# Designing a minibinder against ribosomal protein L7ae

The target was the 50S ribosomal protein L7ae from Oscillospiraceae.

Target sequence: MNRRLLSLLGIARKAGKLSLGSDAACEAALGGGCPLVLLASDLSPRTARAVSEAAARGKAETAVLRANMDEIGCAIGKRTGVLAVNDIGFAKKLLALNAED

Starting binder sequence: DSEDKLFELLNKKIDEFVEYAKKNKFSEKFTKAGLTLIFIAVPFYEEPDYYENYEEEVRKSGLTEEERRYLERLKRRVKSQ

This is the structural model for those sequences.
Amino acid sequence: MNRRLLSLLGIARKAGKLSLGSDAACEAALGGGCPLVLLASDLSPRTARAVSEAAARGKAETAVLRANMDEIGCAIGKRTGVLAVNDIGFAKKLLALNAED
Amino acid sequence: DSEDKLFELLNKKIDEFVEYAKKNKFSEKFTKAGLTLIFIAVPFYEEPDYYENYEEEVRKSGLTEEERRYLERLKRRVKSQ
Repeated sequence: MNRRLLSLLGIARKAGKLSLGSDAACEAALGGGCPLVLLASDLSPRTARAVSEAAARGKAETAVLRANMDEIGCAIGKRTGVLAVNDIGFAKKLLALNAED
Repeated sequence: DSEDKLFELLNKKIDEFVEYAKKNKFSEKFTKAGLTLIFIAVPFYEEPDYYENYEEEVRKSGLTEEERRYLERLKRRVKSQ
């Protein structure tokens, strides 16, 4: 489990830089201003495909988090399988942390 | 490690700032502007027009004199770091 990844997710939530849930995330990606959509590791393949397609249309990057919905819920105070990151600075750092071993 | 300590410090500063704003019944616009200032000092946050975004937020807002004075003091503290 990547503690720094989860810590930064919590910070991003407090900063108002996250849209939570598949509907809100797809809306954010399609509307522009959303560089990154994050998927929980235990998100259903059907939902993951739908969200990934919307993100691609909005030219948002997607990544599968090294965290499941329960871990995300503990980190940000709301259990969710999909998060849009609406700030490029947070998006870049979250991607870097998610890629670390 | 220093990054873990940075994240702990940011969480603490955000919580303290939000509680301070709530206690003084400051506006949500005040809180947003103050959080913007807190993130200026974050080493990984490389948004080049971040300070300009802060000034625009303050300029467009209907902040009280007390809110503006507090933010100006906070801005000076952040810039001196």

All structures and binding outcomes here are computed predictions, with no measurements behind them.

## 1. Design N53K

Binder N53, in helix 3, made no steady contact with the target. With the substitution N53K, the design was predicted to bind about as tightly as its parent, the best design so far. Lysine also found no lasting partner, which probably explains why the added charge mattered little. The starting design remained the parent.

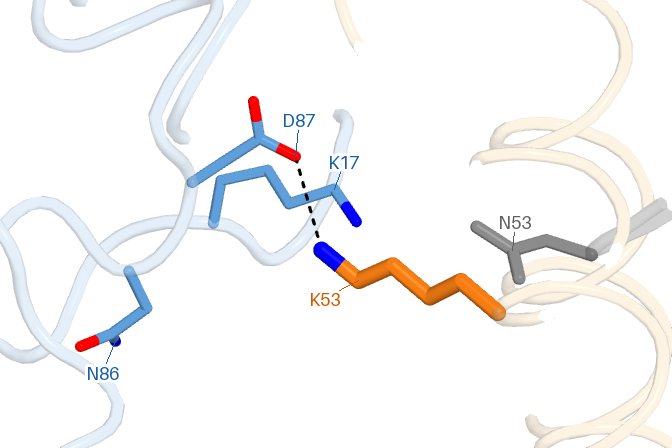
N53K near target K17, N86 and D87, with the old side chain gray, the new one orange and target residues blue. Dashes in these pictures mark polar contacts in a single prediction; only those that persist from model to model count as bonds in the text.

## 2. Design Y45F

Y45F removed the hydroxyl from a binder loop residue that hydrogen-bonded to target D87 and packed against D87, G89 and F90. Relative to the parent, predicted affinity was raised.

The phenylalanine lay against target G89, F90 and K93. Binder Y50 now packed against D87 and took over the hydrogen bond, while the backbone of binder F44 gained a hydrogen bond to target K93. Losing the hydroxyl apparently let the loop settle into a better fit without leaving D87 unpartnered. Y45F was carried forward in the new parent.

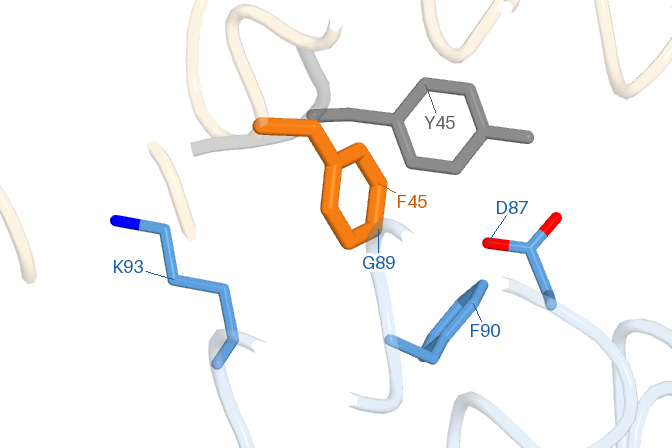
Y45F with target D87, G89, F90 and K93.

## 3. Design E47Q

E47, in the same binder loop, packed against target I88 and formed a salt bridge with K92. Given E47Q, the binder was expected to bind worse. Glutamine kept no steady target contact, and the backbone hydrogen bond from binder F44 to target K93 disappeared. Since glutamine resembles glutamate in shape, the missing charge was the likely cause.

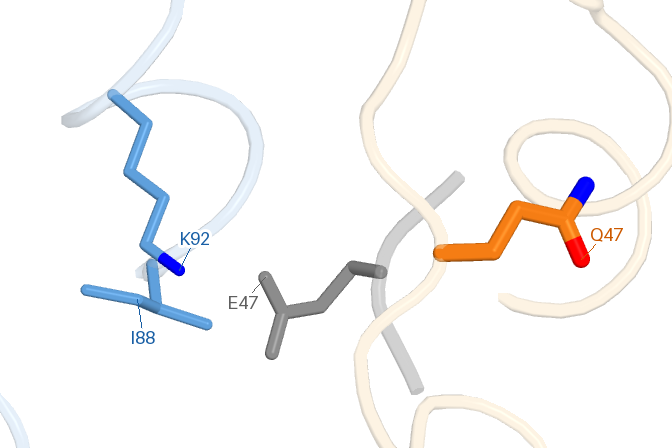
E47Q with target I88 and K92.

## 4. Design L10V

L10V shortened a side chain in binder helix 1 that rested against target I11. The substitution was predicted to be unfavorable for binding. Valine still touched I11, but binder F44 lost its backbone hydrogen bond to target K93. A smaller side chain, branched close to the backbone, may have altered how the binder sat.

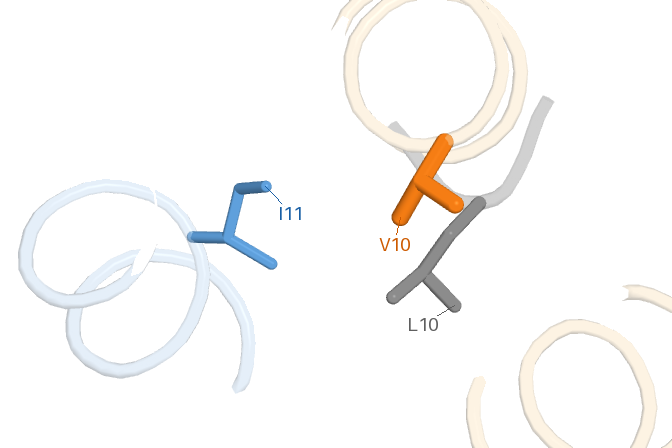
L10V with target I11.

## 5. Design Y50N

In helix 3, binder Y50 packed against target D87 and hydrogen-bonded to it. The modelled effect of Y50N was to reduce target engagement. Asparagine made no lasting contact, and the bond between the binder F44 backbone and target K93 was also lost. Although asparagine can donate hydrogen bonds, it was probably too short to reach D87.

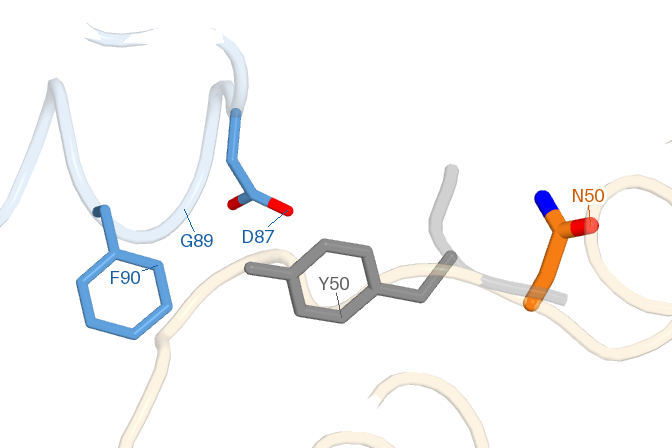
Y50N with target D87, G89 and F90.

## 6. Design L10Q

L10Q placed a polar amide where the binder's leucine met target I11. With this substitution, predicted affinity fell sharply. The binder could not be placed reliably on the target, so its new contacts were unknown. Burying an amide against a hydrocarbon side chain would be costly, and may have disrupted the fit.

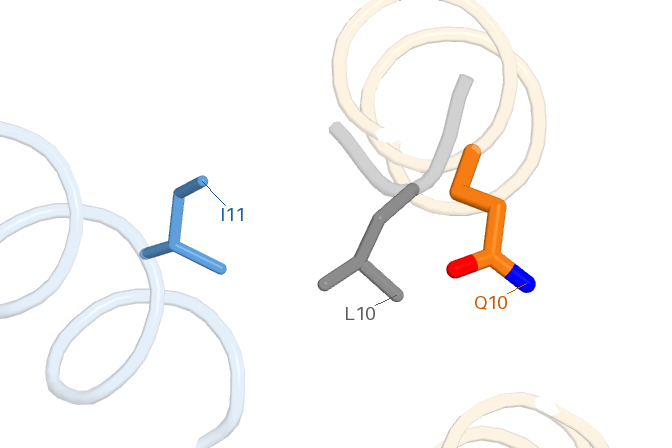
L10Q superimposed on the parent's pose, with target I11.

## 7. Design E47F

E47F put an aromatic ring in place of the binder glutamate that touched target I88 and paired with K92. The result was a looser predicted binder than the parent. The ring lay against K92, but the salt bridge and I88 contact were gone, as was the binder F44 backbone bond to target K93. Packing against the lysine apparently could not replace pairing with its charge.

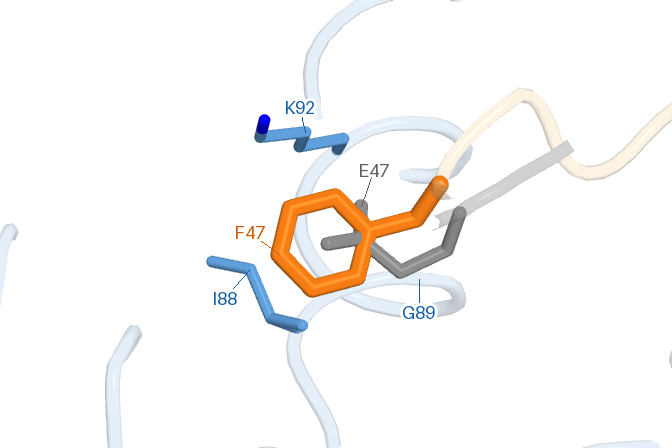
E47F with target I88, G89 and K92.

## 8. Design F39M

In the parent, F39 of binder helix 2 packed against target A15, K17 and F90. Relative to that design, F39M lowered the computed affinity. Methionine retained only the F90 contact, although binder E47 newly touched target G89. A flexible chain probably covered this patch less well than a broad, rigid ring.

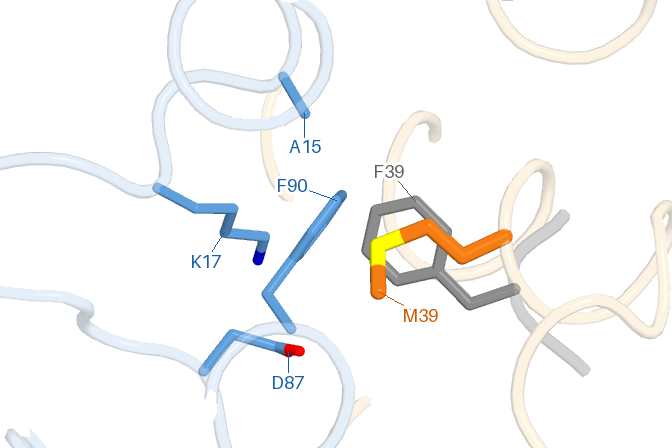
F39M with target A15, K17, D87 and F90.

## 9. Design F44D

The binder's loop residue F44 packed against target L8 and K93, and its backbone hydrogen-bonded to K93. Given F44D, the binder was expected to bind far worse, and no dependable model of the complex emerged. Aspartate might seem a natural partner for K93, but the site probably needed a large ring to cover L8 and the lysine's hydrocarbon stem.

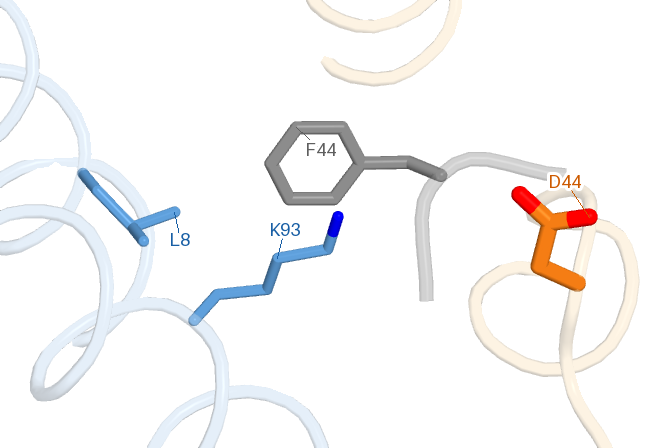
F44D superimposed on the parent's pose, with target L8 and K93.

## 10. Design L10I

L10I exchanged the binder leucine touching target I11 for its isomer. The substitution was predicted to be strongly unfavorable. Isoleucine still met I11, but target K93 lost both its hydrogen bond to the binder F44 backbone and its packing with binder F45.

Together with valine and glutamine, this suggested that the position needed leucine's shape as well as its hydrophobicity. The contacts did not fully explain why isoleucine fared so much more poorly than the parent.

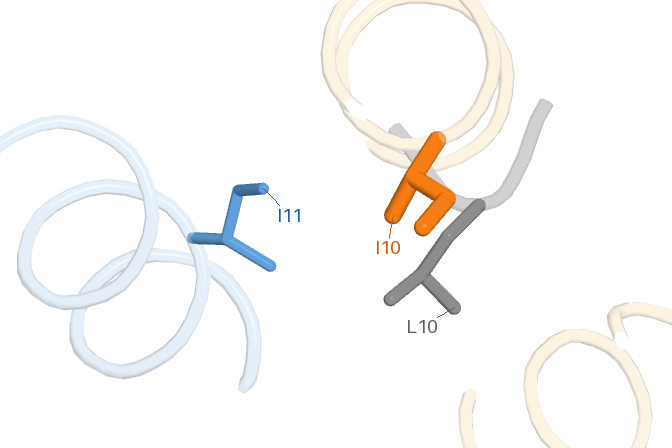
L10I with target I11.

## 11. Design F45E

F45E introduced a charge where the binder's ring lay against target G89, F90 and K93. Modelled target engagement was greatly reduced, and the binder's placement became too uncertain to assign contacts. Glycine, having no side chain, leaves a flat surface that a ring can cover. Glutamate probably could not replace that packing, even with K93 nearby.

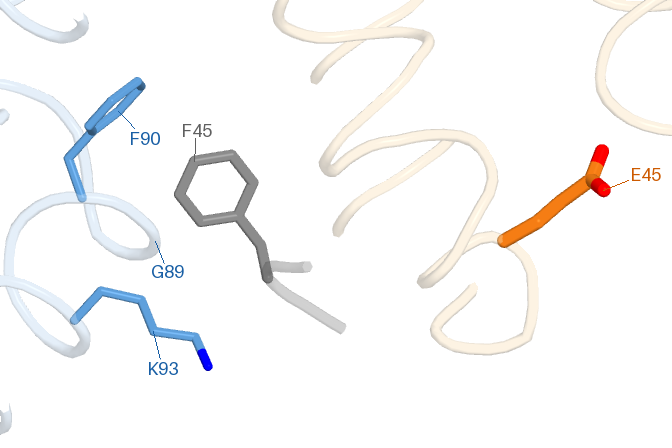
F45E superimposed on the parent's pose, with target G89, F90 and K93.

## 12. Design Y50F

Y50F removed the hydroxyl from the binder tyrosine that packed against and hydrogen-bonded to target D87. With this substitution, predicted affinity fell. The ring still touched D87 and also reached target G89, but the hydrogen bond was gone. Read alongside Y50N, this suggested that the position needed both the ring's reach and a donor at its tip.

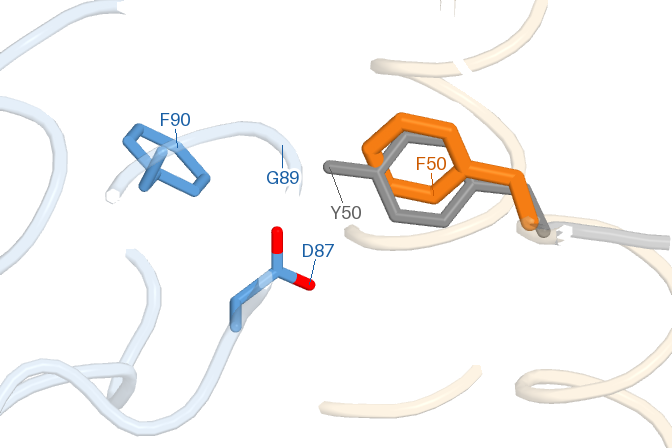
Y50F with target D87, G89 and F90.

## 13. Design E3Q

E3, near the start of binder helix 1, formed a salt bridge with target R4. The E3Q design was predicted to be about as tight a binder as the parent. Glutamine only grazed R4. The lost bridge may have been dispensable because binder D4 also paired with that arginine. The substitution was not retained.

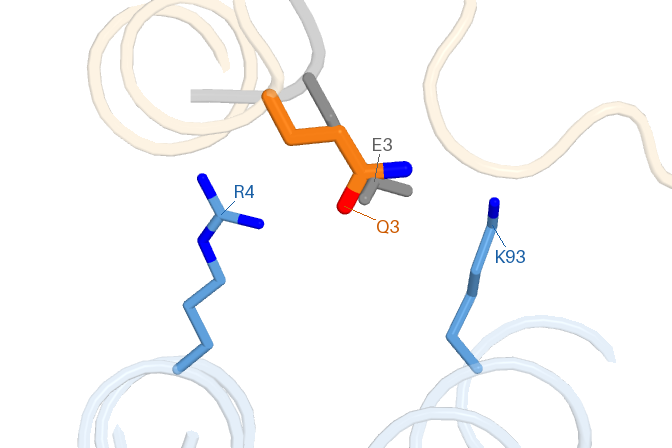
E3Q with target R4 and K93.

## 14. Design E47L

E47L offered a hydrophobic side chain in place of the binder glutamate that packed against target I88 and bridged to K92. Relative to the parent, computed affinity was lowered. Leucine made no stable contact, even with I88. Glutamine, phenylalanine and leucine had all forfeited the salt bridge, pointing to negative charge as the useful feature here.

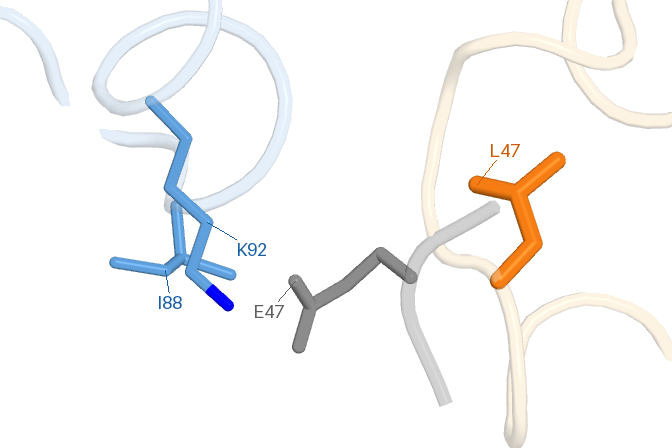
E47L with target I88 and K92.

## 15. Design K32A

K32, in binder helix 2, only brushed target K17. Given K32A, the binder was expected to bind much as before. Alanine had no steady target contact. The lysine had probably contributed little attraction or repulsion, and the parent was kept.

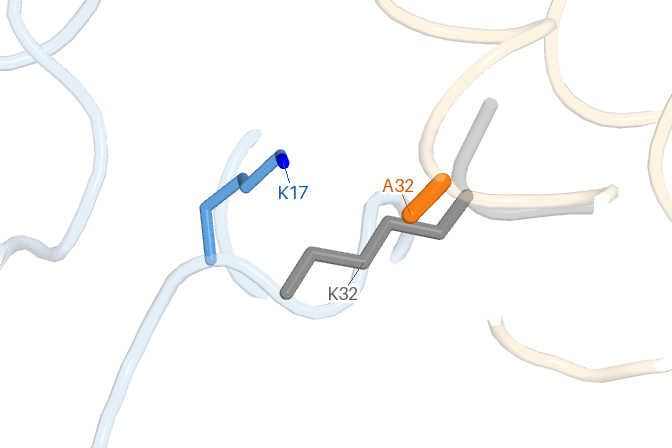
K32A with target K17.

## 16. Design N11Q

N11Q lengthened an amide side chain in binder helix 1 that packed against target I11 and hydrogen-bonded to K14. The substitution was predicted to be unfavorable. Glutamine kept the I11 contact but lost the hydrogen bond, and binder I14 no longer packed against target K14. The extra methylene probably put the amide out of position and disturbed the lysine.

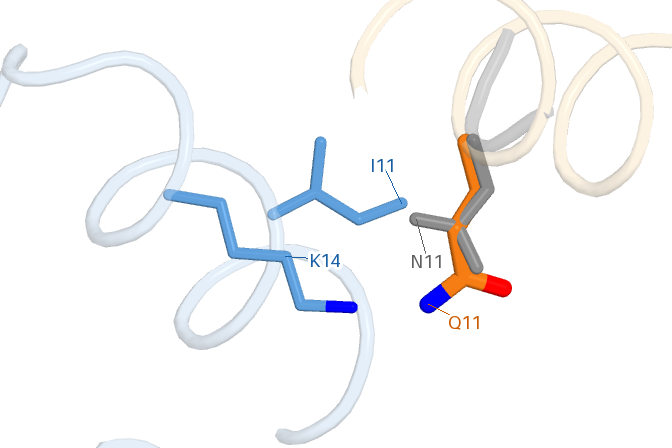
N11Q with target I11 and K14.

## 17. Design D4S

D4S neutralized a residue in binder helix 1 that formed a salt bridge with target R4. Its modelled effect was to reduce target engagement.

Serine scarcely reached R4. Binder F7 gained contact with target L97, but target K93 lost its backbone hydrogen bond with binder F44 and its packing with binder F45. The comparison with E3Q suggested that D4 was the more important partner for R4, perhaps helping to set the binder's orientation.

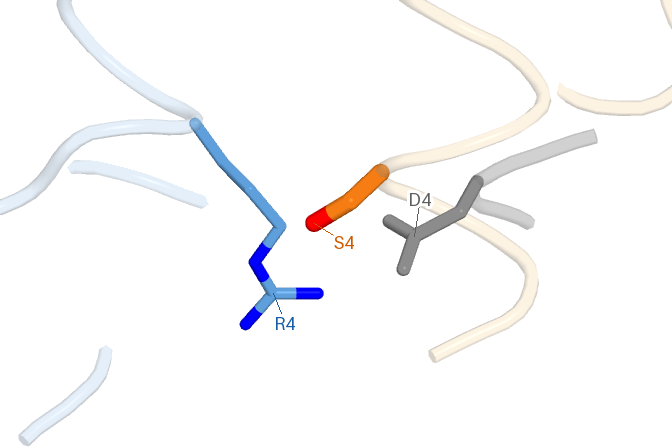
D4S with target R4.

## 18. Design F44Y

F44Y added a hydroxyl to the binder ring that packed against target L8 and K93, at the residue whose backbone bonded to K93. With this substitution, predicted affinity rose greatly.

Tyrosine preserved those interactions, and binder Y50 gained packing against target G89. No hydrogen bond from the new hydroxyl was seen, so the contacts left the size of the gain largely unexplained. A subtle reseating of the loop was one possibility. F44Y was retained.

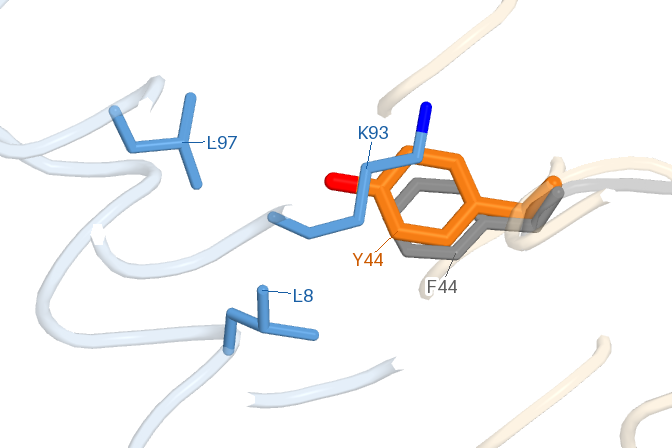
F44Y with target L8, K93 and L97.

## The best design and what the target favors

The best design combined Y45F and F44Y. It was predicted to bind far better than the starting design, and its interface was modelled with confidence.

Final binder sequence: DSEDKLFELLNKKIDEFVEYAKKNKFSEKFTKAGLTLIFIAVPYFEEPDYYENYEEEVRKSGLTEEERRYLERLKRRVKSQ

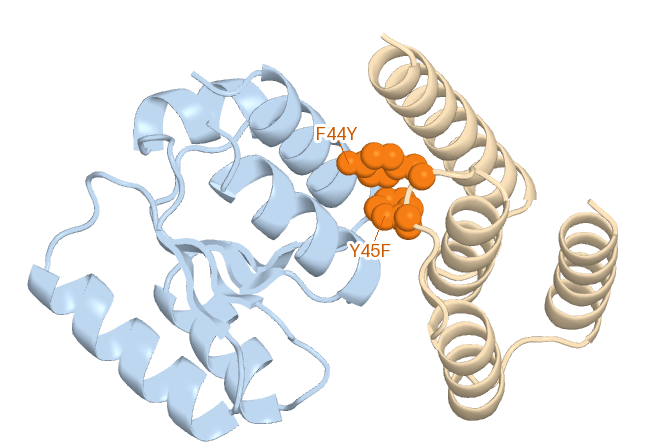
The final complex, with the target pale blue, the binder pale orange and side chains that differ from the start shown as orange spheres.

The predictions favored aromatic rings over the target surface formed by L8, A15, G89, F90 and the stem of K93. In the binder, that meant phenylalanine at 39, tyrosine at 44 and phenylalanine at 45. The backbone hydrogen bond from binder position 44 to target K93 was often absent from weaker designs. Along helix 1, leucine was preferred at binder position 10, against target I11. Binder F7, I14, D15 and L35 also contacted the target, but their preferences were untested.

Around this packing, the predictions favored well-placed polar partners: binder D4 for target R4 (and R3 in the final design), binder N11 for target K14, binder E47 for target K92, and binder Y50 for target D87. Binder positions 3, 32 and 53 tolerated the substitutions tried.

The predictions argued most strongly against acids at binder positions 44 and 45, and against glutamine or isoleucine at 10. They also disfavored valine at 10, methionine at 39, neutralizing 4 or 47, lengthening 11, and removing the hydroxyl at 50. A hydroxyl was preferred at 44 and 50 but not at 45, so even neighboring rings had to be judged by their own surroundings.